Changing a nanobody against a DUF2488 family protein

The binder covers a mostly helical patch of the target, a DUF2488 family protein from Aphanocapsa feldmannii, where hydrophobic side chains lie among charged ones.

Target sequence: MGIYHFVAASERFLCEEEPLEELLRERTRNYAEHDKAIDFWLVRQPAFLESGAIGPEVDSVPRPAAALISTDRKFITFMKLRLEFVLRGCFEAPSDTIADALASIGN

Starting nanobody: QVQLQESGGGLVQAGGSLRLSCAASGSILSLNRNGWYRQAPGKQRELVAVINQEETGTADSVKGRFTISRDNAKNTVYLQMDSLRPEDTAVYYCNARKRSRFGIRYWGQGTQVTVSS

Folding the sequences together gives this model.
Amino acid sequence: MGIYHFVAASERFLCEEEPLEELLRERTRNYAEHDKAIDFWLVRQPAFLESGAIGPEVDSVPRPAAALISTDRKFITFMKLRLEFVLRGCFEAPSDTIADALASIGN
Amino acid sequence: QVQLQESGGGLVQAGGSLRLSCAASGSILSLNRNGWYRQAPGKQRELVAVINQEETGTADSVKGRFTISRDNAKNTVYLQMDSLRPEDTAVYYCNARKRSRFGIRYWGQGTQVTVSS
């Protein structure tokens, strides 16, 4: 059981319009250099947004959605401040409403 | 209308510290977000630290070494840079943004930071 933080927006915004691939690739490289386990994930069509656990504000996120999820709250804070116009929140998983923090309802 | 002016750059040895200042000519309280970017020769401009009224954030490359802060009474944003490394050598730019329909953005002219080995 753990606490997951996220930013969420349309899949187009997070995966196509923002240059996040290079940022996440560089973060992954840095983690490897410091023997640090990956604690961040970009998930397309994340199941947790449909769970009811987050609240009605998820309705403002256009579908198909994506989320950048991490157990590192400070990283998500940095990304929220960088991206500005995205939904930020957190959730606990596994839970009765969210069995897998990283589950996708698309692929 | 806001104008931003950076100061505090210079030459410093590796392991040293510098404090950059960004003075605003208008009320900084009307701005939703302030940030520090840097650009080394041949590289893309990179956001290194960001602050709003409640929170701060830092990029991985400077985590634990750089601290952003804001003094609303002095209309000034600071970047405290500790444990400096040669790879921190860059021009540092202050940025401010309004969260408005027109998306007004303000940039300073930049201040050079050079870290010698």

Residues are numbered sequentially along each chain, without antibody numbering. All structures and outcomes here are computed, and none has been tested by experiment. Each variant alters the running best, initially the starting nanobody, and is compared with it. Changed residues always belong to the binder.

Variant 1. What happens with arginine in place of Asn32 in CDR1, which has no steady target contact, and lysine in place of Arg97 in CDR3, which forms a salt bridge with target Glu84? Result: The prediction is about level, and the running best stays. Lys97 keeps the bridge, probably because it keeps the positive charge, while Arg32 finds no lasting partner.

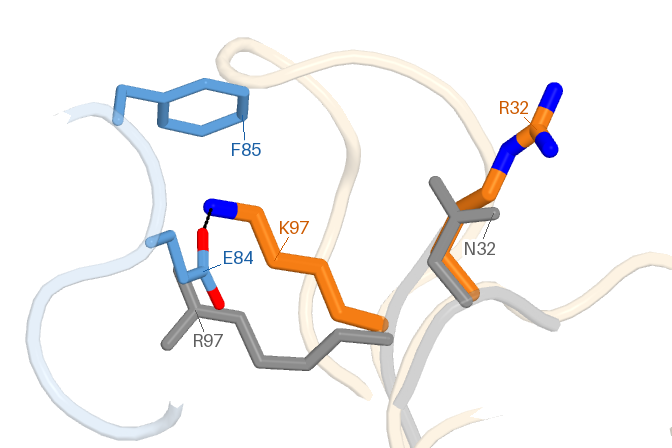
Arg32 and Lys97 with target Glu84 and Phe85; in close-ups, old side chains are gray, new ones orange and target residues blue. In every panel, a dashed line is a polar contact in that particular model; the discussion ignores those that don't recur across predictions.

Variant 2. Binder Arg33 bridges to target Glu84 and hydrogen-bonds to the backbone of target Leu81, while Thr58 in CDR2 grazes target Phe78. What about valine in place of Arg33 and leucine in place of Thr58? Result: This comes out far behind in the prediction, with no reliable placement on the target. Valine can make neither polar link, a likely cost, though leucine may contribute.

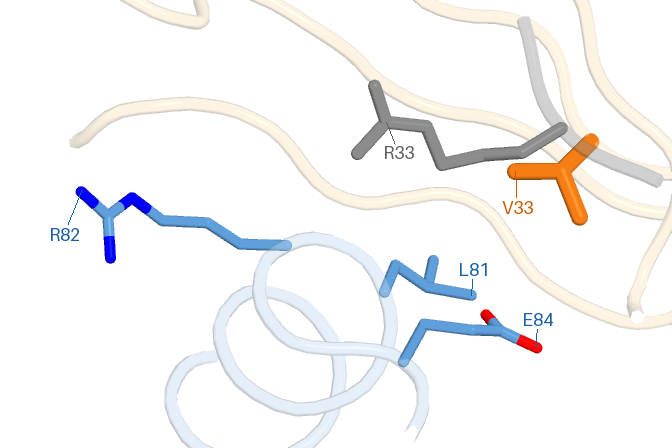
Valine at 33, with target Leu81, Arg82 and Glu84.

Variant 3. What follows from lysine in place of Arg33, the partner of target Leu81 and Glu84, and glutamine in place of Val50, which rests against target Phe78 and Leu81? Result: The variant falls far behind, its modelled position uncertain. Lysine offers fewer hydrogen bonds than arginine, and glutamine brings a polar group to a hydrophobic patch; either could be responsible.

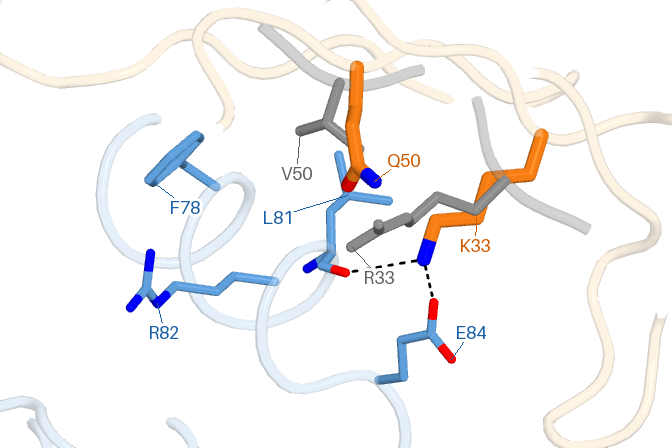
Lysine at 33 and glutamine at 50, with target Phe78, Leu81, Arg82 and Glu84.

Variant 4. Binder Glu55 lies against target Thr77 and pairs with target Arg88. How does proline in place of Glu55 fare, with lysine in place of Arg97, the partner of target Glu84? Result: It lands far behind in the prediction, without a dependable docking. Given variant 1, proline is the likelier cause, since it removes a charge and constrains the backbone.

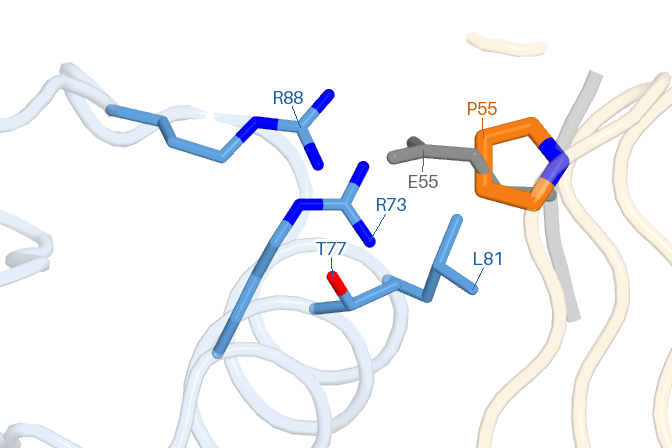
Proline at 55, overlaid on the earlier design's pose, with target Arg73, Thr77, Leu81 and Arg88.

Variant 5. What about aspartate in place of both Glu55, which pairs with target Arg88, and Thr56, which brushes target Thr77 and Leu81? Result: The two designs are roughly even, so neither change is kept. Asp55 holds the bridge and touches target Thr77 and Leu81, while Asp56 stays peripheral. A shorter acid apparently suffices at 55.

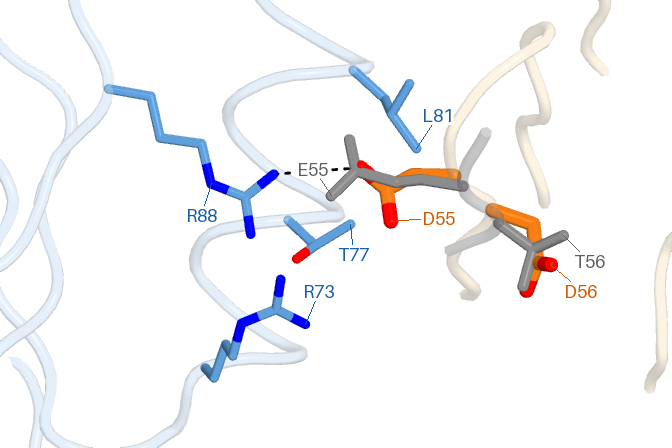
Aspartates at 55 and 56, with target Arg73, Thr77, Leu81 and Arg88.

Variant 6. What comes of methionine in place of Glu55, the partner of target Arg88, and isoleucine in place of Thr58, at the edge of target Phe78? Result: The prediction puts this far behind and settles on no clear arrangement. Methionine cannot form a salt bridge, again suggesting that the acid matters, although isoleucine's share is unknown.

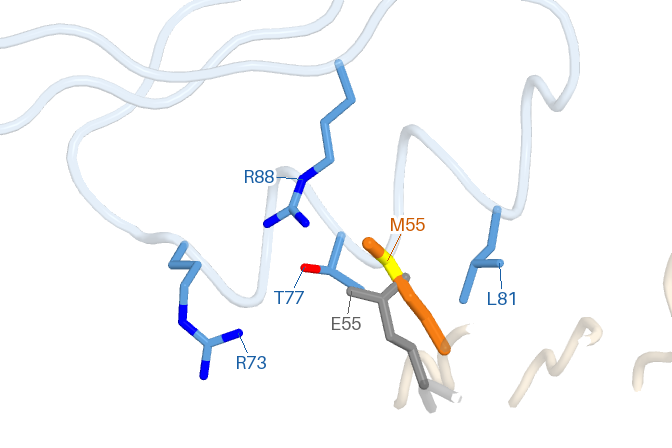
Methionine at 55, with target Arg73, Thr77, Leu81 and Arg88.

Variant 7. Binder Arg33 links to target Leu81 and Glu84, and binder Asn52 sits against the same leucine. What happens with threonine in place of Arg33 and tyrosine in place of Asn52? Result: The variant comes out behind. Thr33 only skims those two target residues and Tyr52 only skims Leu81. Binder Arg97 gains a hydrogen bond to the backbone of target Arg82, seemingly too little compensation.

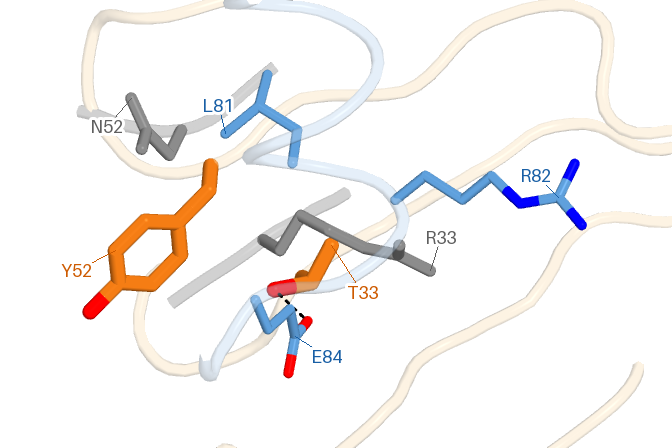
Threonine at 33 and tyrosine at 52, with target Leu81, Arg82 and Glu84.

Variant 8. What about serine in place of Gly57, which lightly touches target Phe78 and Leu81, and lysine in place of Arg97, which bridges to target Glu84? Result: Far behind is where the prediction leaves it, with no trustworthy complex. Lysine is tolerated in variant 1, so position 57 may need glycine's small size or backbone freedom.

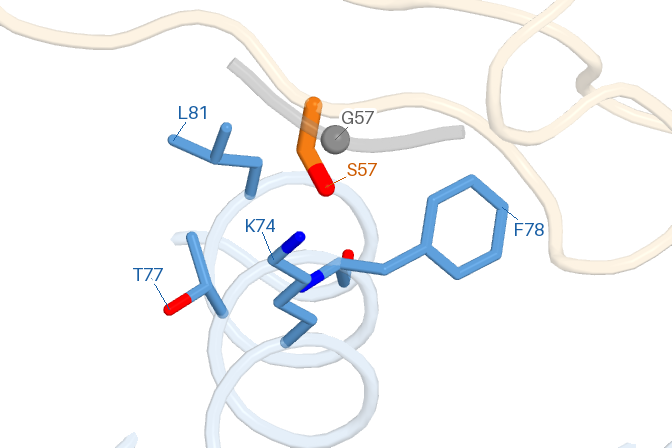
Serine at 57, with target Lys74, Thr77, Phe78 and Leu81.

Variant 9. In CDR3, Arg97 pairs with target Glu84 and Arg99 grazes target Phe85. How do tyrosine in place of Arg97 and aspartate in place of Arg99 fare? Result: They come out far behind, and the binder has no assured position. Removing two positive charges and adding an acid probably suits the area around target Glu84 poorly.

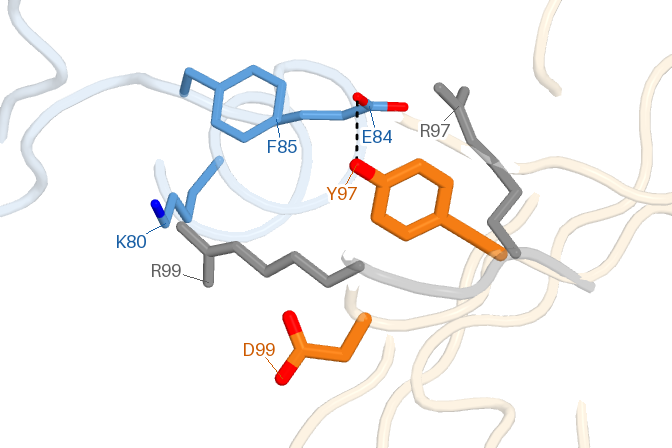
Tyrosine at 97 and aspartate at 99, with target Lys80, Glu84 and Phe85.

Variant 10. Binder Thr56 brushes target Thr77 and Leu81, and Thr58 brushes target Phe78. What follows from serine in place of Thr56 and tyrosine in place of Thr58? Result: This comes out ahead in the prediction and becomes the running best. Both new residues make the same faint contacts as before, which leaves the gain unexplained.

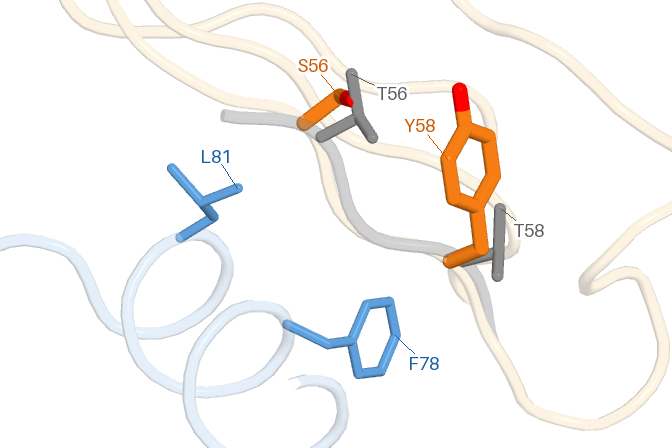
Serine at 56 and tyrosine at 58, with target Phe78 and Leu81.

Variant 11. Binder Val50 rests against target Phe78 and Leu81, and Gly57 skims both. What happens with isoleucine in place of Val50 and phenylalanine in place of Gly57? Result: The pair drops far behind, with no convincing modelled fit. Both add bulk over the same patch, so crowding is plausible, consistent with variant 8.

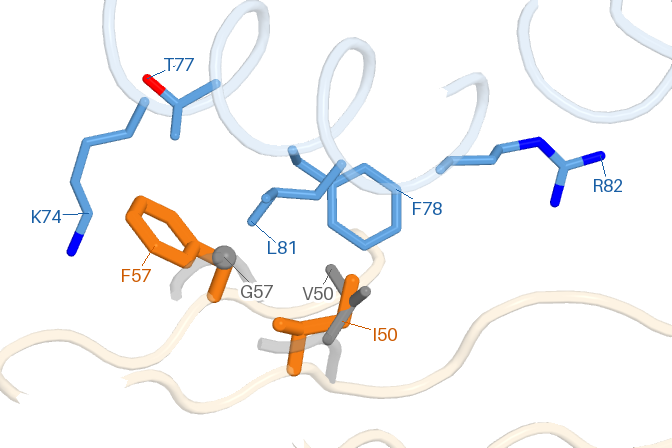
Isoleucine at 50 and phenylalanine at 57, with target Lys74, Thr77, Phe78, Leu81 and Arg82.

Variant 12. Binder Arg33 and Arg97 bridge to target Glu84, Glu55 bridges to target Arg88, and Ser56 grazes target Thr77 and Leu81. What about tyrosine in place of Arg33, methionine in place of Glu55, aspartate in place of Ser56 and valine in place of Arg97? Result: The prediction has it far behind and cannot place it reliably. Losing the charges behind three salt bridges is the likely reason.

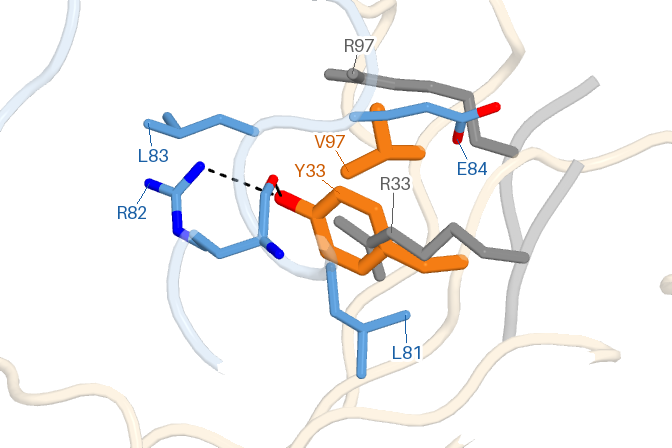
Tyrosine at 33 and valine at 97, with target Leu81, Arg82, Leu83 and Glu84.

Variant 13. What comes of leucine in place of Ile28, which has no steady target contact, and lysine in place of Arg97, the partner of target Glu84? Result: The variant moves ahead, and both changes carry forward. Lys97 keeps the bridge, Leu28 makes no lasting contact, and framework Lys63 gains a bridge to target Asp72. That distant link may help, but neither change can be credited alone.

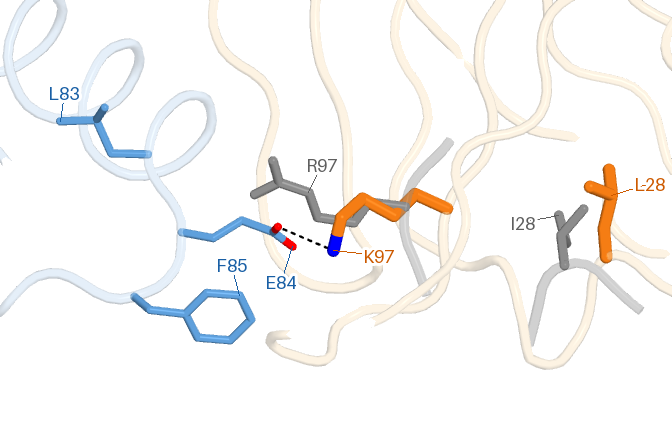
Leucine at 28 and lysine at 97, with target Leu83, Glu84 and Phe85.

Variant 14. How does the binder fare with arginine in place of Asn32, leucine in place of Asn34, aspartate in place of Gly103 and glutamate in place of Arg105, all positions without steady target contact? Result: It comes out ahead in the prediction and becomes the running best. Of the four, only Arg32 engages the target, bridging to Glu84. Binder Arg33 loses its own bridge there, binder Glu55 leaves target Leu81, and binder Arg101 leaves target Phe85. The new bridge may help, but Arg32 forms none in variant 1, so its surroundings probably matter.

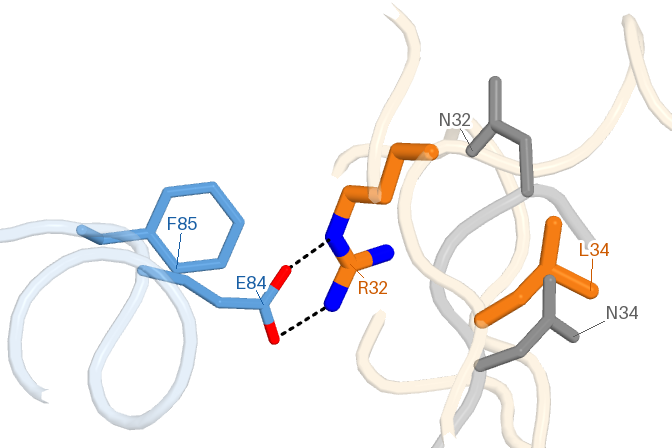
Arginine at 32 and leucine at 34, with target Glu84 and Phe85.

Variant 15. What about aspartate in place of Leu29 and leucine in place of Phe102, neither of which steadily touches the target? Result: The prediction is essentially unchanged, as is the running best. The new residues also lack stable contacts, which probably explains the tolerance.

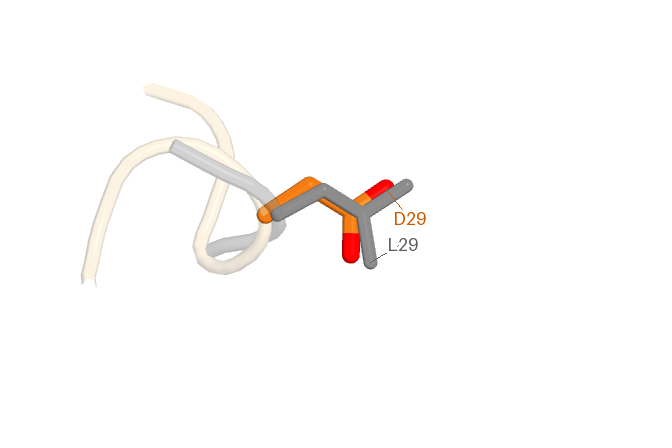
Aspartate at 29, with no target residue close enough to draw.

Variant 16. What happens with aspartate in place of Leu29 and serine in place of Gln53, both without lasting target contact? Result: This finishes about level and is not carried forward. Neither new residue engages the target, and binder Glu55 regains contact with target Leu81 without evident benefit.

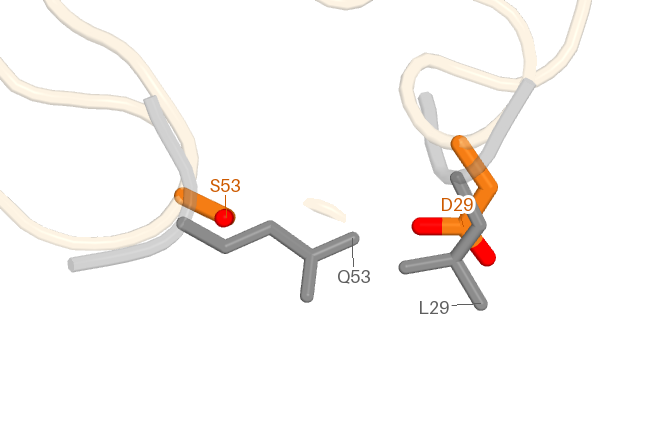
Aspartate at 29 and serine at 53, with no target residue close enough to draw.

The overall best is variant 14, which includes the changes from variants 10 and 13. It comes out far ahead of the starting nanobody, with a confidently predicted interface.

Final nanobody: QVQLQESGGGLVQAGGSLRLSCAASGSLLSLRRLGWYRQAPGKQRELVAVINQEESGYADSVKGRFTISRDNAKNTVYLQMDSLRPEDTAVYYCNAKKRSRFDIEYWGQGTQVTVSS

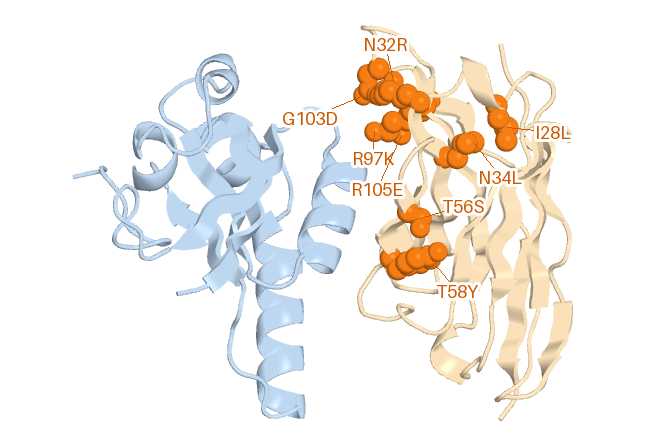
The final complex, target pale blue and binder pale orange, with side chains that differ from the start as orange spheres.

The predictions favor a compact hydrophobic center surrounded by matched charges. Binder Leu47, Val50 and Ala59 cover target Phe78, while Val50 and Asn52 meet target Leu81. Target Glu84 suits positive partners, finally binder Arg32 and Lys97. Arginine is favored at binder position 33, where it ends up hydrogen-bonding to the backbone of target Leu81 and Arg82. Target Arg88 suits glutamate or aspartate at binder position 55. Framework Asp60 and Lys63 pair with target Arg27 and Asp72, respectively, though neither is varied.

The predictions disfavor replacing Arg33 or Val50, removing the charge at 55 or 97, and enlarging Gly57. Every variant combines changes, so these preferences for single positions remain inferences.